The target is a cytochrome c domain-containing protein from Pseudomonadota.

Target sequence: MIQLTPVSAALDTARQAELLYLLKHDCGSCHGMTRKGGLGPPLLPENLRDRPPMFMENTVLDGRPGTPMPPWRGLLTEQEVRWLVEAIRRGEGL

Starting nanobody, numbered sequentially along the chain: EVQLVESGGGLVQAGGSLRLSCVASGITFNSFLLAWYRQPPGNERDWVATIYRERTNSADSVKGRFTVSRDNAKNTLYLQMNSLEPEDTATYYCWDLRNQIWGQGTLVTVSS

All structures and binding effects here come from computation, not measurement.

## Step 1: positions 33 and 97

The binder's Leu33 (CDR1) rests on target Trp72, while its Leu97 (CDR3) touches target Asp26 and makes a backbone hydrogen bond to Ser29. Would it bind better or worse after Leu33 to Val and Leu97 to Gln?

Result: Far worse, in the prediction, with no reliable pose. A shorter side chain at 33 or a polar one at 97 may weaken the packing.

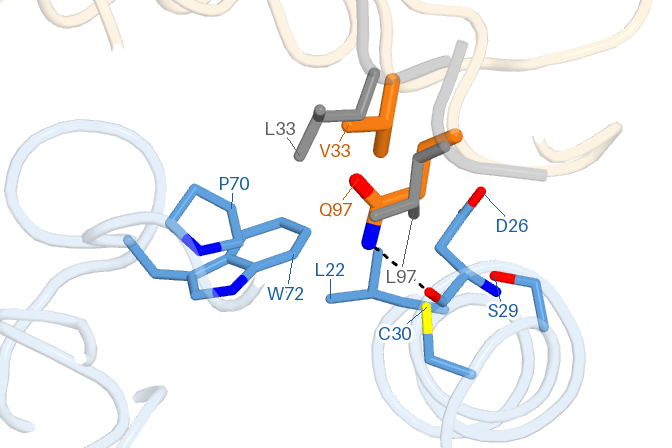
Leu33 to Val and Leu97 to Gln near target Asp26, Ser29 and Trp72, with old side chains gray, new ones orange and the target's blue. In every panel, a dashed line is a polar contact in that particular model; only those that persist from model to model count as bonds in the text.

## Step 2: positions 52 and 55

In CDR2, Tyr52 lies against target Leu22, Trp72 and Leu75 and hydrogen-bonds to Asp26. Binder Arg55 touches target Leu75 and bonds to its backbone. What do Tyr52 to Ile and Arg55 to Glu do to the interaction?

Result: They are predicted to loosen it greatly, leaving the pose uncertain. Both swaps remove hydrogen-bond donors, a plausible cause.

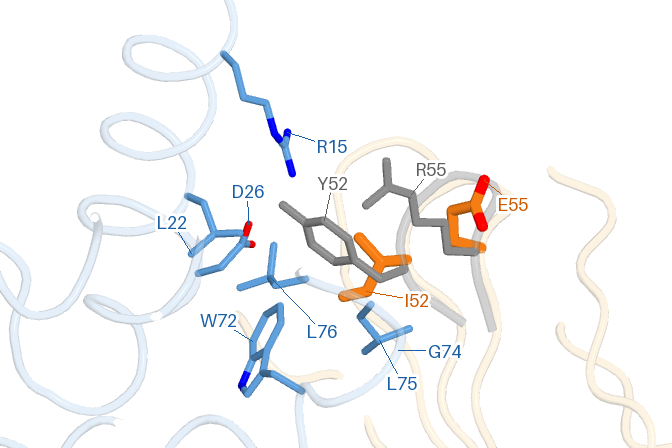
Tyr52 to Ile and Arg55 to Glu, overlaid on the earlier pose near target Asp26 and Leu75.

## Step 3: positions 52 and 98

Binder Tyr52 hydrogen-bonds to target Asp26, and Arg98 (CDR3) forms a salt bridge with it. Do Tyr52 to Val and Arg98 to Val hurt binding?

Result: Yes, predicted binding suffers badly, and no dependable pose emerges. Valines cannot satisfy a carboxylate, so target Asp26 probably loses both partners.

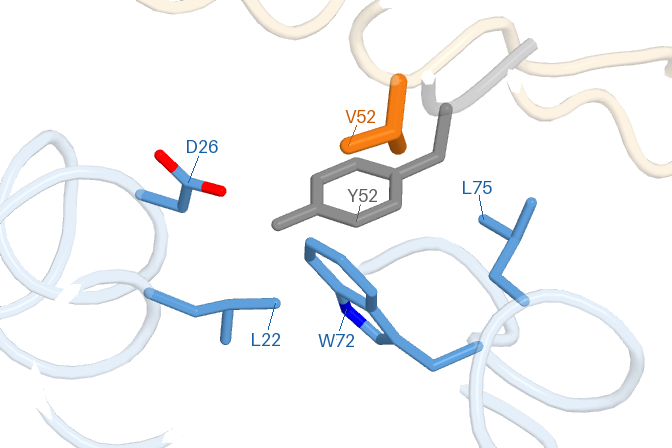
Tyr52 to Val beside target Leu22, Asp26, Trp72 and Leu75.

## Step 4: positions 33, 52 and 55

Binder Leu33 touches target Trp72, Tyr52 spans Asp26 and its hydrophobic neighbors, and Arg55 holds Leu75. Is binding better or worse after Leu33 to Pro, Tyr52 to Arg and Arg55 to Lys?

Result: Better, as computed, and this becomes the running best. Arg52 forms a salt bridge with target Asp26 while still touching Leu22 and Trp72, and Pro33 meets Asp26. Lys55 stays on target Leu75 but loses the backbone bond and sits near the like-charged Arg15.

In CDR3, Leu97 gains target Pro70, Arg98 bonds to the His25 backbone, and Gln100 reaches Leu39. The second salt bridge is a likely contributor, though the swaps came together.

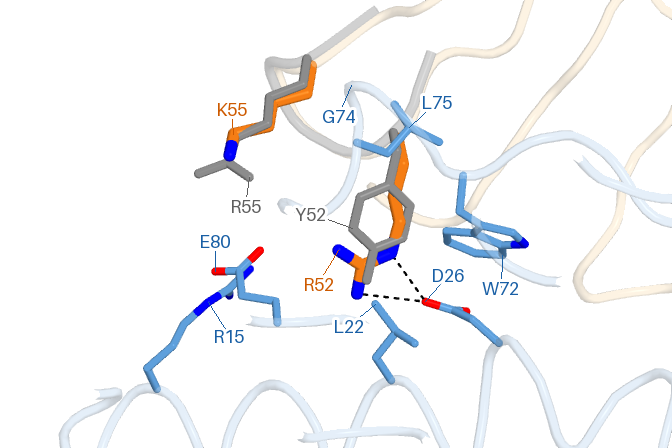
Tyr52 to Arg and Arg55 to Lys near target Arg15, Asp26, Trp72 and Leu75.

## Step 5: positions 56 and 95

Thr56 (CDR2) only grazes target Gly74 and Leu75, whereas Trp95 (CDR3) packs against Leu39 and Pro68. How do Thr56 to Leu and Trp95 to Asn affect the interaction?

Result: The modelled interaction loosens sharply, with no clear pose. Small, polar asparagine probably cannot replace a broad ring on this hydrophobic patch.

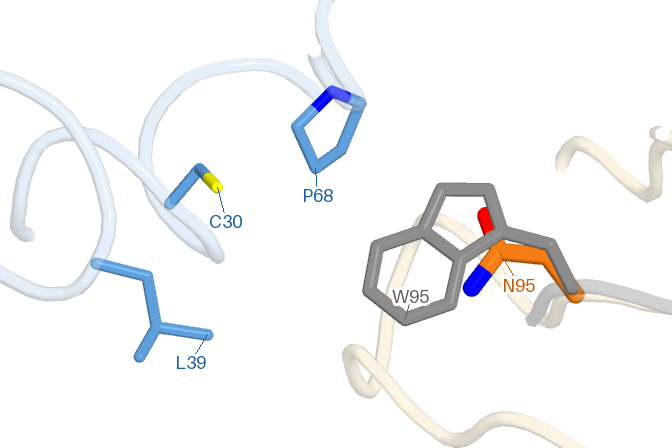
Trp95 to Asn beside target Cys30, Leu39 and Pro68.

## Step 6: positions 29 and 31

In the binder's CDR1, neither Phe29 nor Ser31 makes lasting target contact. Do Phe29 to Leu and Ser31 to Leu hurt binding?

Result: No, they are predicted to help, and both join the running best. Neither leucine engages the target steadily, but binder Pro33 gains contact with target Trp72. The benefit may come indirectly, through loop shape.

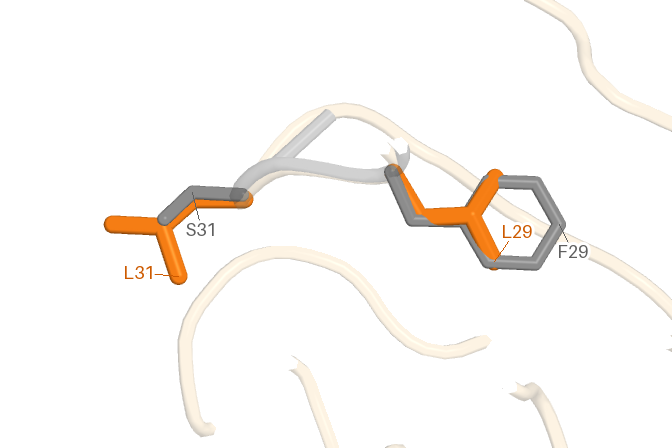
Phe29 to Leu and Ser31 to Leu, with no target residue near enough to draw.

## Step 7: positions 52 and 56

Binder Arg52 pairs with target Asp26 and touches Leu22 and Trp72, while binder Thr56 is peripheral. Would binding be better or worse after Arg52 to Lys and Thr56 to Ile?

Result: Much worse, by prediction, without a trustworthy pose. Lysine keeps the charge, so arginine's reach and flat head may matter, unless Ile56 is responsible.

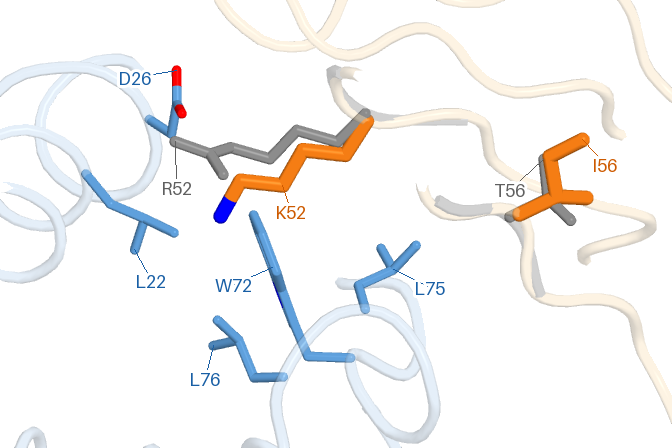
Arg52 to Lys and Thr56 to Ile, overlaid on the earlier pose near target Asp26 and Leu75.

## Step 8: positions 52 and 95

Binder Arg52 bridges to target Asp26, and Trp95 covers target Leu39 and Pro68. What do Arg52 to Glu and Trp95 to Leu do to the interaction?

Result: They weaken it severely in the model, and the pose is unresolved. Glutamate would likely repel target Asp26, and leucine offers less surface than tryptophan.

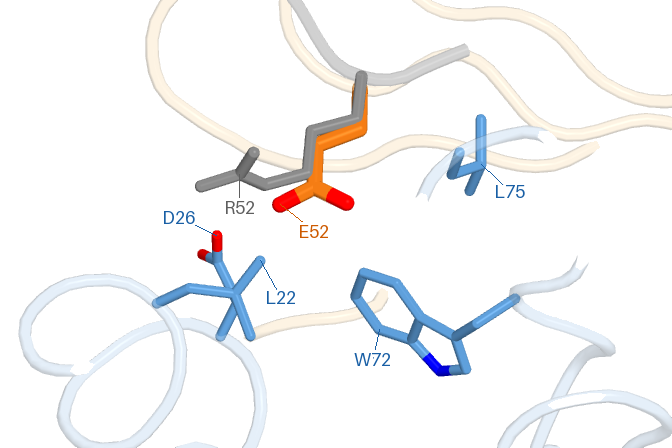
Arg52 to Glu, overlaid on the earlier pose beside target Asp26 and Trp72.

## Step 9: positions 52 and 55

Binder Arg52 pairs with target Asp26, and Lys55 leans on target Leu75. Does restoring the starting residues, Arg52 to Tyr and Lys55 to Arg, hurt binding?

Result: Yes, the predicted harm is large. Tyr52 touches target Leu22 and Leu75 but makes no bond to Asp26. Arg55 bonds to the target's Leu75 backbone and pairs with Glu80, though it lies near Arg15. Binder Asn57 and Arg98 lose bonds to the backbone of target Pro71 and His25, respectively. The gains apparently cannot offset these losses.

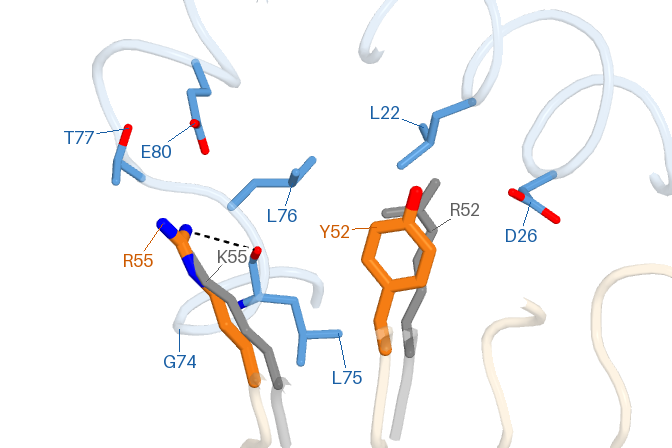
Arg52 to Tyr and Lys55 to Arg near target Asp26, Leu75 and Glu80.

## Step 10: positions 31 and 52

Binder Leu31 has no lasting contact, while Arg52 engages target Leu22, Asp26 and Trp72. Is binding better or worse after Leu31 to Ser and Arg52 to Tyr?

Result: Worse, according to the prediction. Ser31 also stays clear of the target. Tyr52 covers target Leu22, Trp72 and Leu75, but the salt bridge goes, as does binder Arg98's bond to target His25. Packing alone seems a poor substitute for charge pairing.

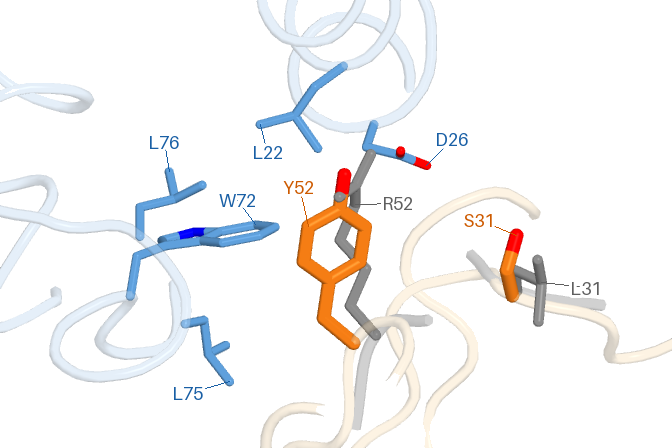
Leu31 to Ser and Arg52 to Tyr, with target Leu22, Asp26, Trp72 and Leu75.

## Step 11: positions 50, 52 and 100

Binder Thr50 (CDR2) touches target Leu75, and Arg52 pairs with Asp26. Binder Gln100 bonds to the target's Ser29 backbone and contacts Cys30 and Leu39. What do Thr50 to Val, Arg52 to Ser and Gln100 to Trp do to the interaction?

Result: They are expected to loosen it greatly, and no firm pose is found. Serine cannot keep the salt bridge, and tryptophan may crowd its site.

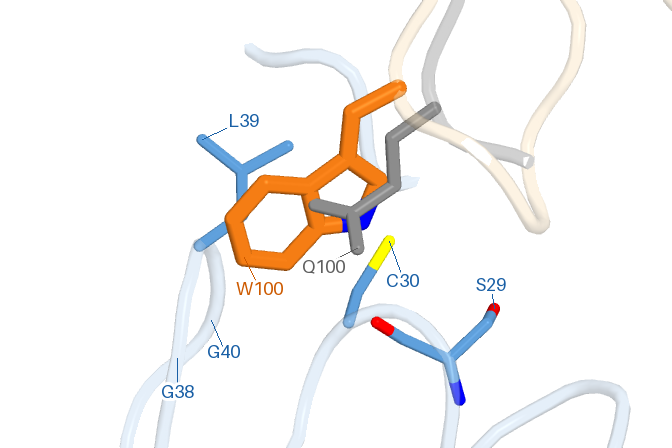
Gln100 to Trp, overlaid on the earlier pose near target Ser29, Cys30 and Leu39.

## Step 12: positions 52 and 98

Both binder arginines pair with target Asp26, and Arg98 also holds His25. Do Arg52 to Ile and Arg98 to Asn hurt binding?

Result: Yes, heavily, in the computation, which finds no reliable pose. Removing both positive charges probably leaves target Asp26 uncompensated.

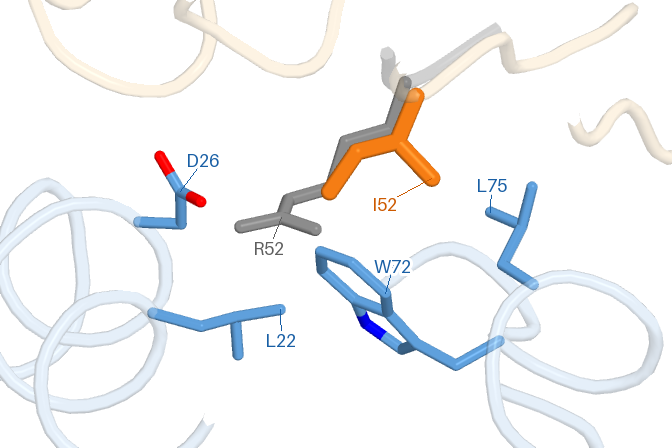
Arg52 to Ile beside target Leu22, Asp26 and Trp72.

## Step 13: positions 56 and 97

Binder Thr56 skims target Gly74 and Leu75, while Leu97 rests on Pro70 and bonds through its backbone to Ser29. Would binding be better or worse after Thr56 to Ile and Leu97 to Tyr?

Result: Far worse, as modelled, with the pose in doubt. Tyrosine may fit poorly here, but Ile56 also featured in step 7 and could share the blame.

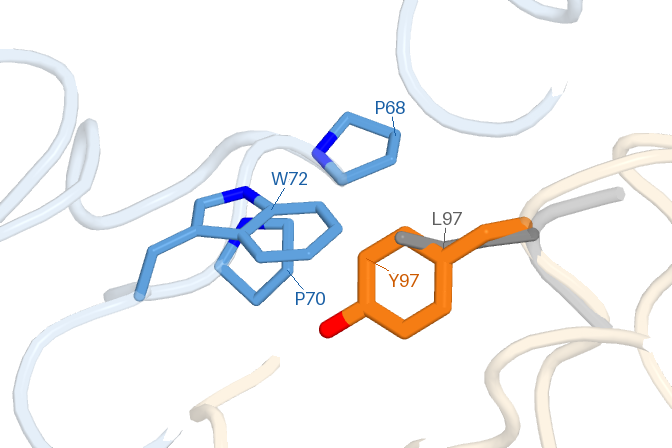
Leu97 to Tyr, overlaid on the earlier pose near target Pro68, Pro70 and Trp72.

## Step 14: positions 97 and 98

Binder Leu97 contacts target Ser29 and Pro70, and Arg98 holds His25 and Asp26. How do Leu97 to Ile and Arg98 to His affect the interaction?

Result: The predicted interaction is much looser, with no settled pose. Histidine, short and mostly neutral, likely loses the salt bridge, and isoleucine's branching may disturb the loop.

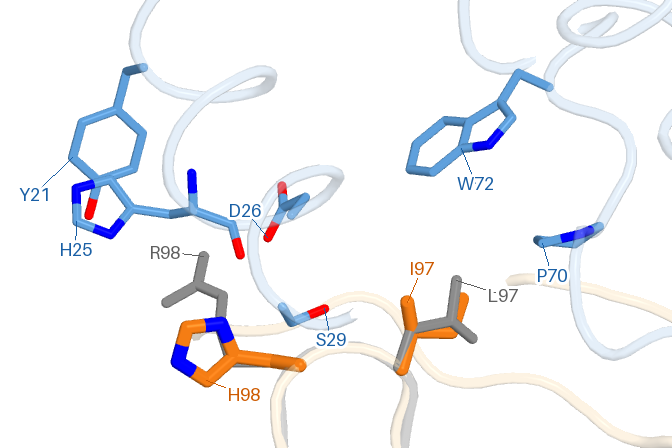
Leu97 to Ile and Arg98 to His near target His25, Asp26, Ser29 and Pro70.

## Step 15: positions 33, 52 and 100

Binder Pro33 and Arg52 both contact target Asp26 and Trp72, while Gln100 meets Ser29, Cys30 and Leu39. Do Pro33 to Leu, Arg52 to Tyr and Gln100 to Lys hurt binding?

Result: Yes, predicted binding falls. Leu33 keeps only target Trp72, Tyr52 offers Asp26 a hydrogen bond in place of the salt bridge, and Arg98 lets go of His25. Lys100 preserves glutamine's contacts, so the cost probably arises around target Asp26.

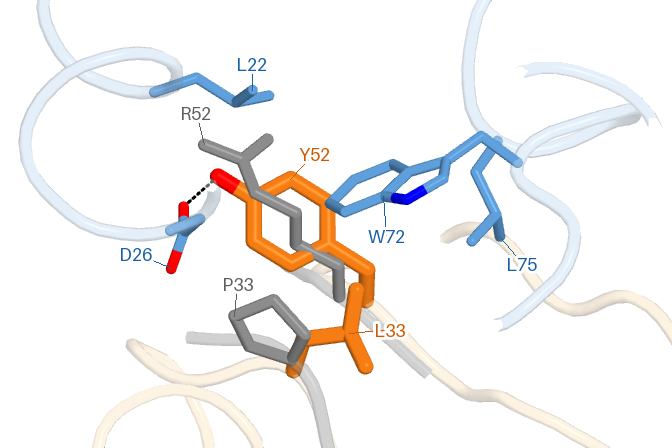
Pro33 to Leu and Arg52 to Tyr beside target Asp26, Trp72 and Leu75.

## Step 16: positions 30 and 100

Binder Asn30 (CDR1) makes no lasting contact, and Gln100 touches target Ser29, Cys30 and Leu39. Is binding better or worse after Asn30 to Gly and Gln100 to Lys?

Result: Better, by prediction, and both enter the running best. Lys100 keeps glutamine's contacts, including the backbone bond, and adds packing against target Ser29. Gly30 does not engage the target but might ease the loop's conformation. Either swap could explain the gain.

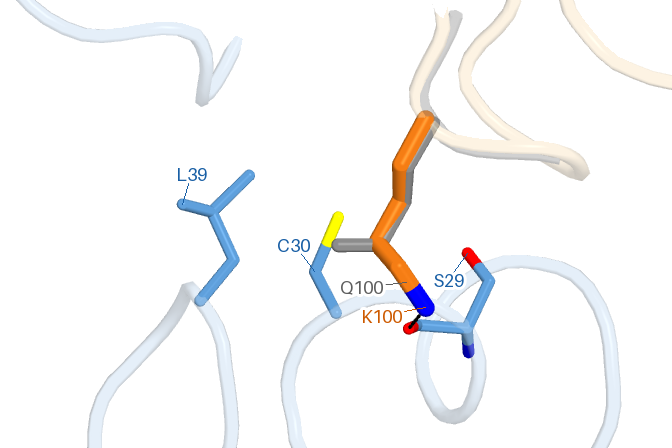
Gln100 to Lys beside target Ser29, Cys30 and Leu39.

## Step 17: positions 32, 50 and 52

Binder Phe32 (CDR1) brushes target Asp26, Thr50 touches Leu75, and Arg52 pairs with Asp26. What do Phe32 to Val, Thr50 to Asp and Arg52 to Lys do to the interaction?

Result: They loosen it drastically in the model, leaving no credible pose. Aspartate would put a charge against hydrophobic target Leu75, and lysine may again be an inadequate stand-in for arginine.

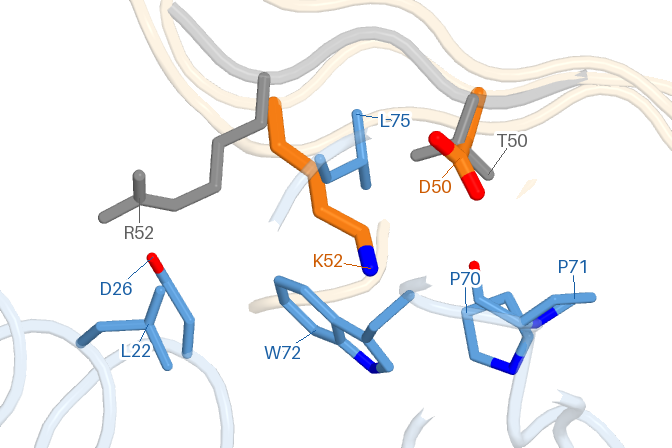
Thr50 to Asp and Arg52 to Lys, overlaid on the earlier pose near target Asp26, Trp72 and Leu75.

## What the target wants

The best design carries the swaps from steps 4, 6 and 16. It is predicted to bind far better than the start, with a confidently modelled interface.

Final sequence: EVQLVESGGGLVQAGGSLRLSCVASGITLGLFPLAWYRQPPGNERDWVATIRREKTNSADSVKGRFTVSRDNAKNTLYLQMNSLEPEDTATYYCWDLRNKIWGQGTLVTVSS

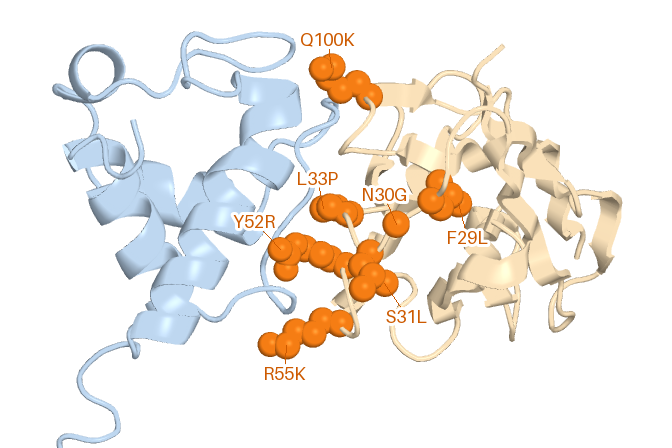
The final complex, target pale blue and binder pale orange, with changed side chains as orange spheres.

The predictions favor arginines at binder positions 52 and 98, both pairing with the target's helical Asp26, with Pro33 packed alongside. They also favor a long hydrogen-bond donor, lysine, at 100 to meet target Ser29. Leu29, Gly30 and Leu31 in the binder accompany gains without steady contact of their own.

The target's loops suit nonpolar packing and backbone hydrogen bonds. Binder Trp95 covers Leu39 and Pro68, and Leu97 meets Pro70. Framework Tyr37 and Trp102 also rest on target Pro68, and Trp47 on Pro70 and Pro71. Binder Thr50, Lys55 and Asn57 surround target Leu75, with Asn57 bonding to the backbone of Pro71 and Arg73.

The predictions disfavor replacing either arginine, even with lysine at 52, as well as shrinking Trp95, altering Leu97, adding acids to CDR2 or placing larger hydrophobic residues at 56. Since swaps always came in groups, each preference is an inference.